The target was a GatB/YqeY domain-containing protein from Prevotella.

Target sequence: MIHAQIDELIRNAMKAHENDKRDVLRLIKTEFLKYNTSKEGAGKEMDEEKEFAILKKMVAQRQDAIAQYNKANRPELAEKERKELDIISGFLPAVPTEEELTACAKSVIEARPEANMGIIIKEVKAQLPMADGKTLAGIVRGLLN

Starting antibody Fv, numbered sequentially along each chain: VH: EVQLQQSGPELVQPGASVKISCKTSGYSFSSNIIHWVKQSHGKSLEWIGGIQIAFDRTSYKQSFKDKATLTVDKSSSTAYMELNSLTSEDSAVYYCATVTSPYWGQGTLVTVSA VL: DILLTQSPAILSVSPGERVSFSCRASQSVDRNLHWFQQRINGSPRLLIEYISSPVSGIPSRFSGSGSGTDFTLTINSVESEDIADYYCQQNLNGRPTFGSGTKLEIK

Here is the predicted structure of the unmutated complex.
Amino acid sequence: MIHAQIDELIRNAMKAHENDKRDVLRLIKTEFLKYNTSKEGAGKEMDEEKEFAILKKMVAQRQDAIAQYNKANRPELAEKERKELDIISGFLPAVPTEEELTACAKSVIEARPEANMGIIIKEVKAQLPMADGKTLAGIVRGLLN
Amino acid sequence: EVQLQQSGPELVQPGASVKISCKTSGYSFSSNIIHWVKQSHGKSLEWIGGIQIAFDRTSYKQSFKDKATLTVDKSSSTAYMELNSLTSEDSAVYYCATVTSPYWGQGTLVTVSA
Amino acid sequence: DILLTQSPAILSVSPGERVSFSCRASQSVDRNLHWFQQRINGSPRLLIEYISSPVSGIPSRFSGSGSGTDFTLTINSVESEDIADYYCQQNLNGRPTFGSGTKLEIK
């Protein structure tokens, strides 16, 4: 879990004089704190699915900034955004394959044969937080037919 | 400034293994994702897999799960790809890259002799 | 995996002509569509990122456009140094895929 390691990761970046990485990690910590103090996140422990959702939003923001800076003919600023994007992306896992989703869904169905589609999807996403919801729903629907 | 320097060409026998290195410089190694890409002669680029160094987390294209093993040595800022049980189908140029970035290695030619 | 289909396989044009390369994705890739150039005996070189954003040092004659599943790389006035293979690439889900490539030839 990234939020549990974030302070150690920041300290290690400081010791290694990795200023860009340190600064990006501080931005990530700020976003996690915003969630923990929000109405949605207050009193809850952050799970991996929410961590990755936050990081994916941060990536999308940098992609938009790169496009804006290139449109404004400011490629030096676009390059700065790309470096931050690369660092954030280094903390995001790949999306599970359909084979991985299918195997996990079959295991859940076998363990809980009376579970409905919603329960199965919830349990699969708990094990595979990067699961694409649309893809997973299609897989689960197919397995229950 | 940022460089990905790959190991030299390999000539190997069928059934053997090969380990290709990719040494990075000028960029923080631990913040990178290093991807590996295969290019057979006259063919397109094929993603093999990637390694997220910060979490020691790998992902593979399904067809390469039993063929390739990705590792890193953080102390030398070097990523590795090992290819096992080589056949003539594995003869290709192999690249390391940060695929969403302009940084690609120069390629490593692997030739599996008949 | 997301399939990228490039067409045509070969483009043959005269110097100074405008040329366009087509890439079609099997599903939406959002803005995660990129273009690479590969000269003979060279490594791939990133030209255009996120559909239409040229990277630093790329000649202004190169541009990208498109949306949804249909994308285009354009060279406004082809020069002899542009002889290369051109690939589209997507990385929406951290699992990149590449198109089959289009070879540019100069008459």

All structures and binding effects reported here were predicted by computation, and none was measured experimentally.

The first variant combined heavy-chain Ala54 to Leu with light-chain Ser56 to Tyr and Asn93 to Gly, and was expected to bind far more tightly than the starting design. The starting design could not be placed reliably on the target. In the variant, heavy-chain Leu54 lay against target Glu18, Lys21 and Ile87, light-chain Tyr56 met target Asn73 and Pro75, and light-chain Gly93 grazed target Val95. The larger side chains may have supplied missing contact surface, although no mutation was isolated. This variant became the template for further mutation.

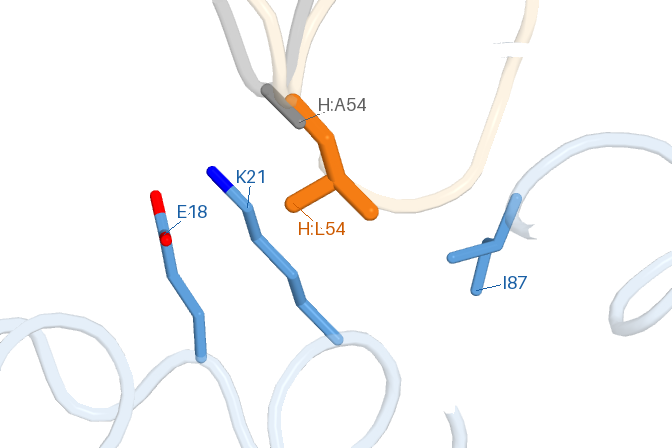
Heavy-chain Ala54 to Leu near target Glu18, Lys21 and Ile87 (blue), with the old side chain gray, the new one orange and the old binder overlaid on the new pose. Here and below, any dashes link polar atoms that lie close in one sampled model; the text follows the consensus of the predictions, so the two can differ.

The predicted effect of light-chain Arg31 to Asn was to reduce binding sharply. Arginine had rested against target Gln63 and formed a salt bridge with target Asp64, whereas asparagine only hydrogen-bonded to Gln63. Light-chain Tyr50 also lost contact with target Ile66. A long, positive side chain apparently suited this acidic site better than a short, neutral one.

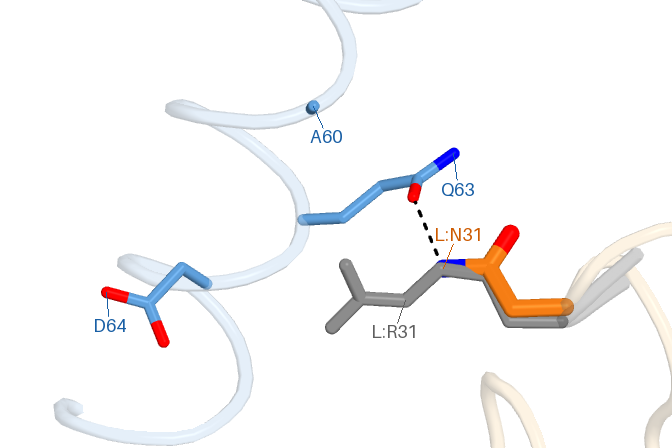
Light-chain Arg31 to Asn beside target Gln63 and Asp64.

Following heavy-chain Asn32 to Ser, Phe55 to Met and Pro102 to Tyr, the antibody was predicted to bind more strongly. Heavy-chain Tyr102 packed against target Arg82, which proline had only brushed. Heavy-chain Met55 kept contact with target Phe91 but not Gly90, and heavy-chain Ser32 came just within reach of target Asp86. The antibody shifted, gaining hydrogen bonds from heavy-chain Tyr27 to target Asp86 and from heavy-chain Ser30 to target Glu18 and Lys21. Heavy-chain Leu54 left those last two residues, and heavy-chain Arg57 lost its bond to the target Gly90 backbone. The new contacts presumably outweighed the losses, and all three mutations entered the template.

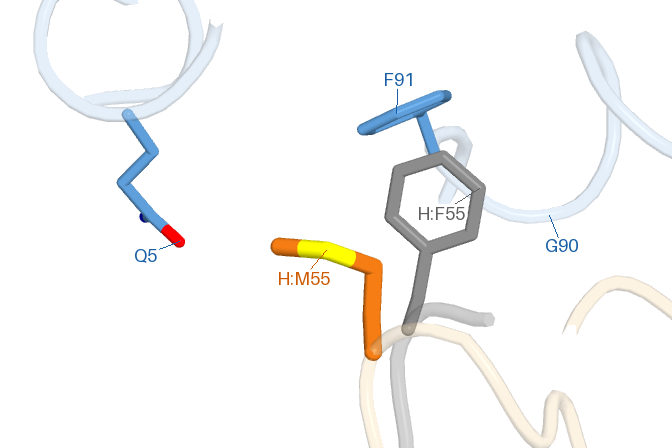
Heavy-chain Phe55 to Met near target Gly90 and Phe91, with the old binder overlaid on the new pose.

Set against the template, a variant with heavy-chain Ser28 to Arg and Ser59 to Ala plus light-chain Arg95 to Tyr was far inferior in predicted binding. Both serines had been marginal contacts, whereas light-chain Arg95 had lain along target Ala94, Val95 and Thr97. Its replacement was a plausible cause, but the variant yielded no reliable complex to examine.

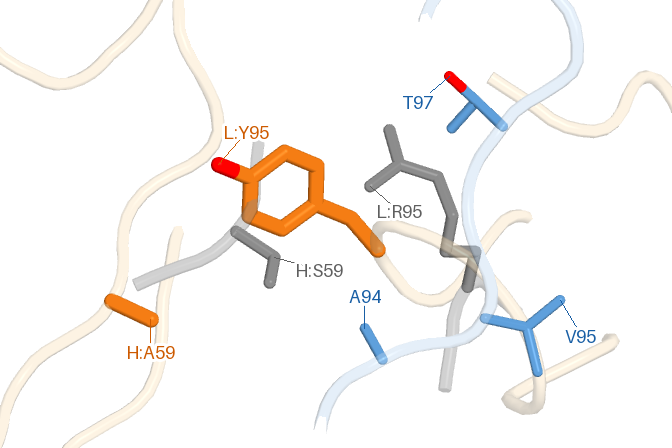
Light-chain Arg95 to Tyr and heavy-chain Ser59 to Ala near target Ala94, Val95 and Thr97.

With heavy-chain Tyr27 to Gly and Arg57 to Ile plus light-chain Arg95 to Tyr, computed affinity decreased greatly. Again, no dependable binding orientation emerged. In the template, heavy-chain Tyr27 had hydrogen-bonded to target Asp86, and heavy-chain Arg57 to the target Phe91 backbone. Glycine and isoleucine could offer no such side-chain bonds, although the light-chain mutation shared with the preceding variant may also have contributed.

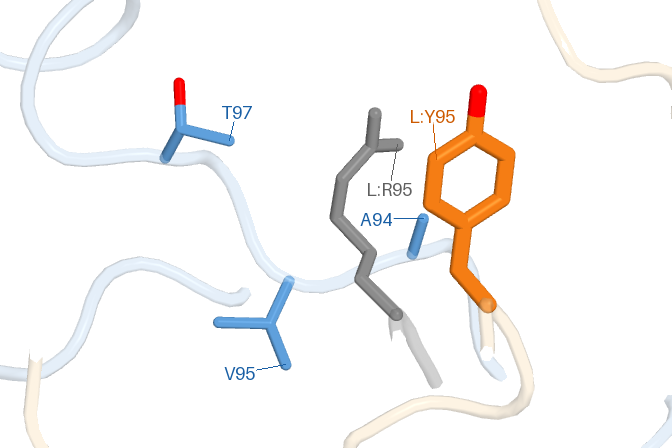
Light-chain Arg95 to Tyr beside target Ala94, Val95 and Thr97.

The modelled complex with heavy-chain Arg57 to Lys was less tight than that of the template. Arginine had bonded to the target Phe91 backbone and leaned on target Pro93, while lysine made no persistent contact. Several contacts elsewhere also rearranged. Because charge was conserved, the reach and flat, hydrogen-bonding guanidinium group of arginine probably mattered.

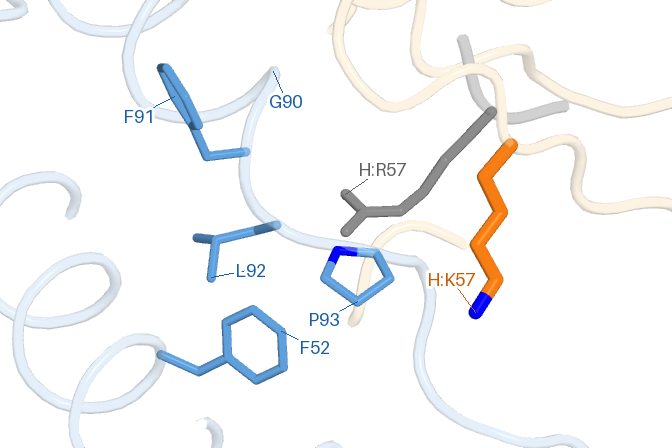
Heavy-chain Arg57 to Lys near target Phe91 and Pro93.

The heavy-chain Gln52 to Asn variant was expected to bind far more weakly than the template. Glutamine had hydrogen-bonded to the target backbone at both Ser89 and Leu92. Asparagine, one methylene shorter, engaged target Gly90 instead, and bonds from heavy-chain Ser30 to target Lys21 and heavy-chain Arg57 to target Phe91 disappeared. The longer amide seemed to hold this region in register.

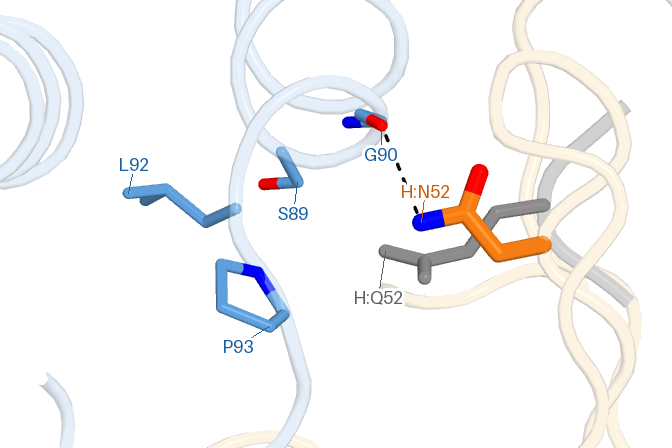
Heavy-chain Gln52 to Asn beside target Ser89, Gly90 and Leu92.

The joint effect of heavy-chain Ser31 to Glu, Ser59 to Phe and Tyr102 to Asp was a large reduction in predicted binding. Heavy-chain Asp102 formed a salt bridge with target Arg82, and heavy-chain Phe59 settled against target Ala94. However, heavy-chain Glu31 placed a negative charge near target Glu18, which lost its bond to heavy-chain Ser30, and heavy-chain Tyr103 parted from target Glu79. Repulsion may have helped outweigh the gains.

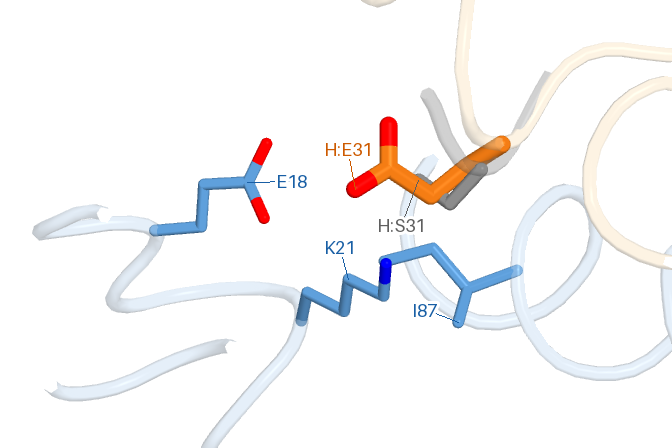
Heavy-chain Ser31 to Glu near target Glu18, Lys21 and Ile87.

After heavy-chain Ser30 to Thr and Gln52 to Arg plus light-chain Gly93 to Asn, modelled binding was weaker. Threonine preserved both hydrogen bonds of the serine. Heavy-chain Arg52 contacted target Gly90 and Pro93 and kept the bond to Leu92, but not that to Ser89. Light-chain Asn93 pressed against target Val95, while light-chain Arg95 exchanged its packing there for a backbone hydrogen bond and a salt bridge with target Glu100. The added polar contacts apparently did not compensate.

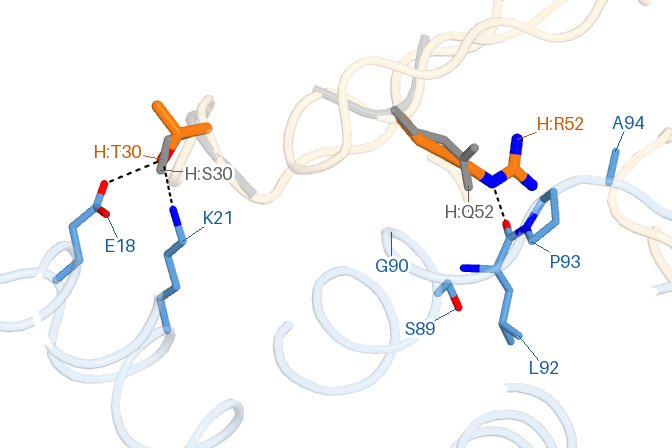
Heavy-chain Gln52 to Arg and Ser30 to Thr with target Glu18, Lys21, Ser89 and Leu92.

Compared with the template, a variant carrying heavy-chain Arg57 to Lys, Tyr102 to Phe and Tyr103 to Thr showed markedly inferior predicted binding. Phenylalanine retained the contact with target Arg82, but lysine again disengaged, and threonine lost the hydrogen bond and packing that tyrosine had made with target Glu79. That loss may have compounded the cost of lysine alone.

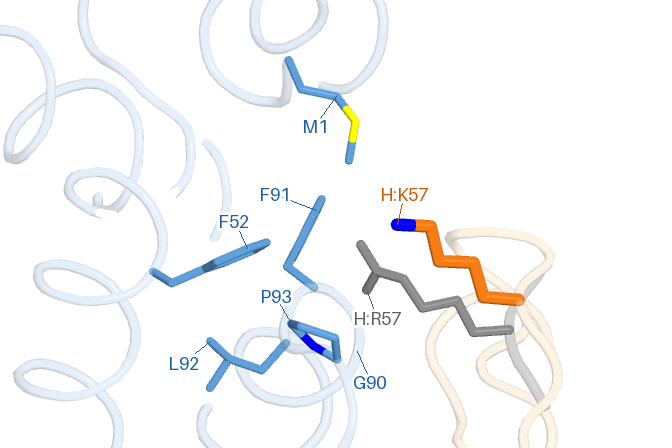
Heavy-chain Arg57 to Lys with target Gly90, Phe91, Leu92 and Pro93.

The computed affinity of the light-chain Gly93 to Ser variant decreased. The backbone-to-backbone hydrogen bond with target Val95 survived, but serine now packed against that valine and light-chain Arg95 no longer did. The same exchange had accompanied asparagine, suggesting that glycine left room for the nearby arginine.

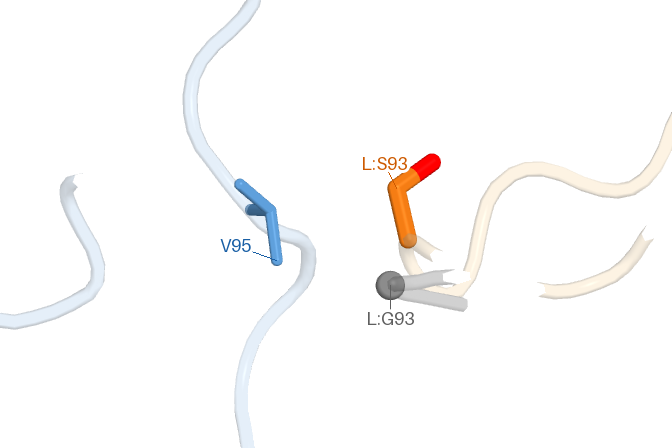
Light-chain Gly93 to Ser beside target Val95.

The complex carrying heavy-chain Ile33 to Ser with light-chain Glu49 to Asp and Arg95 to Ser was predicted to be much less tight. Light-chain Asp49, a framework residue, kept the salt bridge with target Arg82 but no longer reached target Ile66 or Asn70. Heavy-chain Ser33 only skimmed target Gly90, where isoleucine had covered Ser89 and Gly90, and light-chain Ser95 scarcely reached target Ala94. Each shortening removed contacts, so the cost may have been shared.

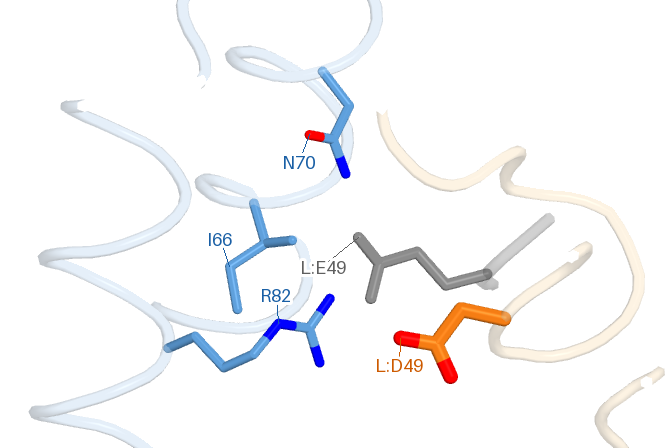
Light-chain Glu49 to Asp near target Ile66, Asn70 and Arg82.

A variant with heavy-chain Leu54 to Ala and Tyr102 to Leu plus light-chain Tyr56 to Arg was expected to bind more weakly than the template. The two heavy-chain positions still contacted target Phe91 and Arg82, respectively. Light-chain Arg56 stayed on target Pro75 but gave up Asn73 and formed a salt bridge with target Glu79, which lost its contacts with heavy-chain Tyr103. The new pairing may therefore have displaced an existing one.

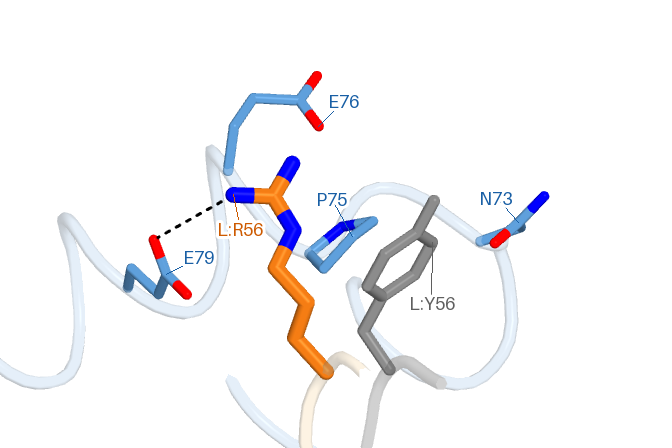
Light-chain Tyr56 to Arg near target Asn73, Pro75 and Glu79.

The predicted effect of heavy-chain Val99 to Leu was to improve binding. Valine had contacted only target Asp86, whereas leucine also reached target Lys83. Heavy-chain Ile33 gained packing on Asp86, although the light chain lost a contact with target Ile66 and a hydrogen bond to target Ala67. The extra carbon probably let leucine cover more of the aliphatic portions of these charged helix residues. This variant became the template.

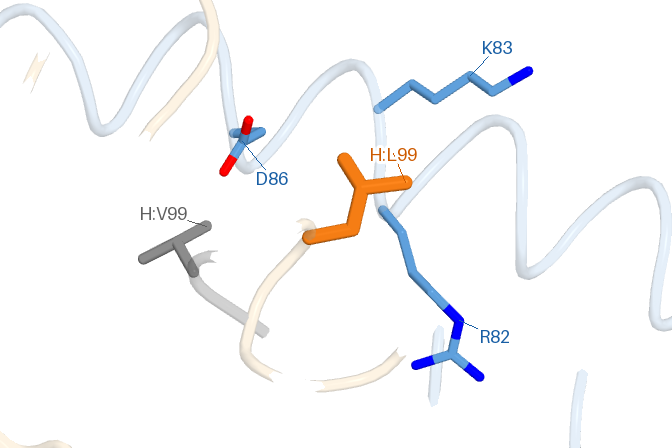
Heavy-chain Val99 to Leu near target Lys83 and Asp86, with the old binder overlaid on the new pose.

Following light-chain Arg31 to Lys, the antibody was predicted to bind about as strongly as before. Lysine maintained the salt bridge with target Asp64 and lay against target Gln63. Together with the asparagine result, this suggested that either long cation could serve. The template retained arginine.

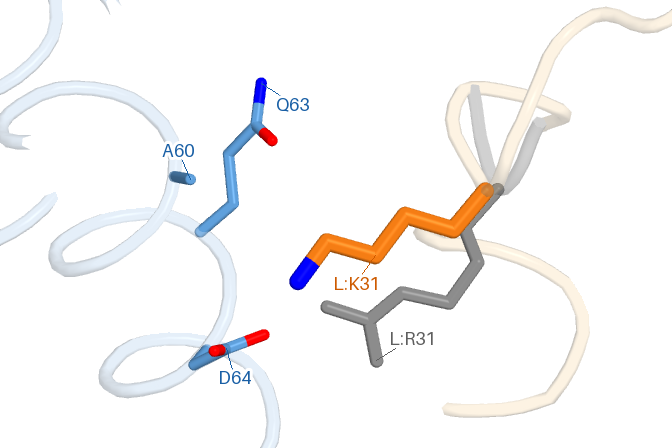
Light-chain Arg31 to Lys beside target Gln63 and Asp64.

Set against the template, a variant with heavy-chain Ser31 to Ala and Met55 to Phe plus light-chain Tyr56 to Ser was inferior in modelled binding. Alanine kept the contacts with target Lys21 and Ile87, and phenylalanine added one with target Gly90, which heavy-chain Ile33 lost. Light-chain Ser56 fell short of target Asn73, and heavy-chain Ser30 lost its bond to target Lys21. The contacts did not single out a cause.

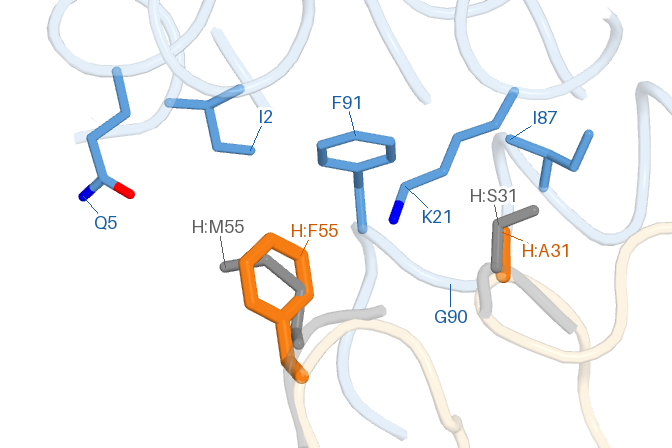
Heavy-chain Ser31 to Ala and Met55 to Phe with target Lys21, Ile87, Gly90 and Phe91.

With light-chain Arg95 to Ile, predicted affinity decreased. Arginine had spanned target Ala94 and Val95, while the shorter, branched isoleucine reached only Ala94. Length appeared to matter more than hydrophobicity, even against these nonpolar residues.

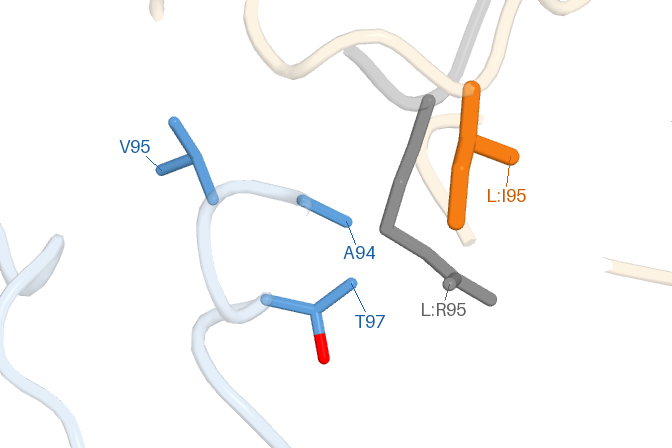
Light-chain Arg95 to Ile near target Ala94 and Val95.

The best design overall was the template established by heavy-chain Val99 to Leu. It also carried heavy-chain Asn32 to Ser, Ala54 to Leu, Phe55 to Met and Pro102 to Tyr, and light-chain Ser56 to Tyr and Asn93 to Gly. Its interface was modelled with confidence, and its predicted binding far exceeded that of the starting design.

Final sequence: VH: EVQLQQSGPELVQPGASVKISCKTSGYSFSSSIIHWVKQSHGKSLEWIGGIQILMDRTSYKQSFKDKATLTVDKSSSTAYMELNSLTSEDSAVYYCATLTSYYWGQGTLVTVSA VL: DILLTQSPAILSVSPGERVSFSCRASQSVDRNLHWFQQRINGSPRLLIEYISSPVYGIPSRFSGSGSGTDFTLTINSVESEDIADYYCQQNLGGRPTFGSGTKLEIK

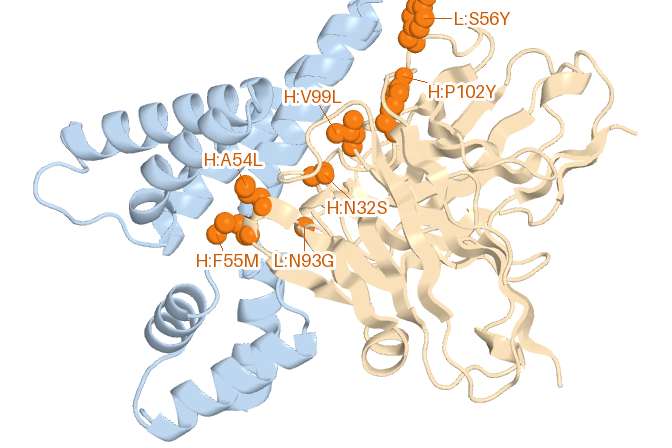
The final complex, with the target pale blue, the binder pale orange and side chains differing from the start as orange spheres.

Overall, the predictions favored side chains that reached the backbone and small residues of the target from Ser89 to Val95. Single mutations supported heavy-chain Gln52 and Arg57 for hydrogen bonding, light-chain Arg95 for extended packing and light-chain Gly93, probably for clearance. Along the helices, they supported heavy-chain Leu99 against target Lys83 and Asp86, and arginine or lysine at light-chain position 31 opposite target Asp64. Less directly, combined mutations favored hydrophobic residues at heavy-chain positions 33, 54 and 55, tyrosines at heavy-chain positions 102 and 103 and light-chain position 56, and light-chain Glu49 beside target Asn70 and Arg82. The predictions disfavored shortening the main contact residues, even conservatively, adding a side chain at light-chain position 93 and, more tentatively, placing an acid near target Glu18 or gaining a salt bridge at the expense of existing contacts.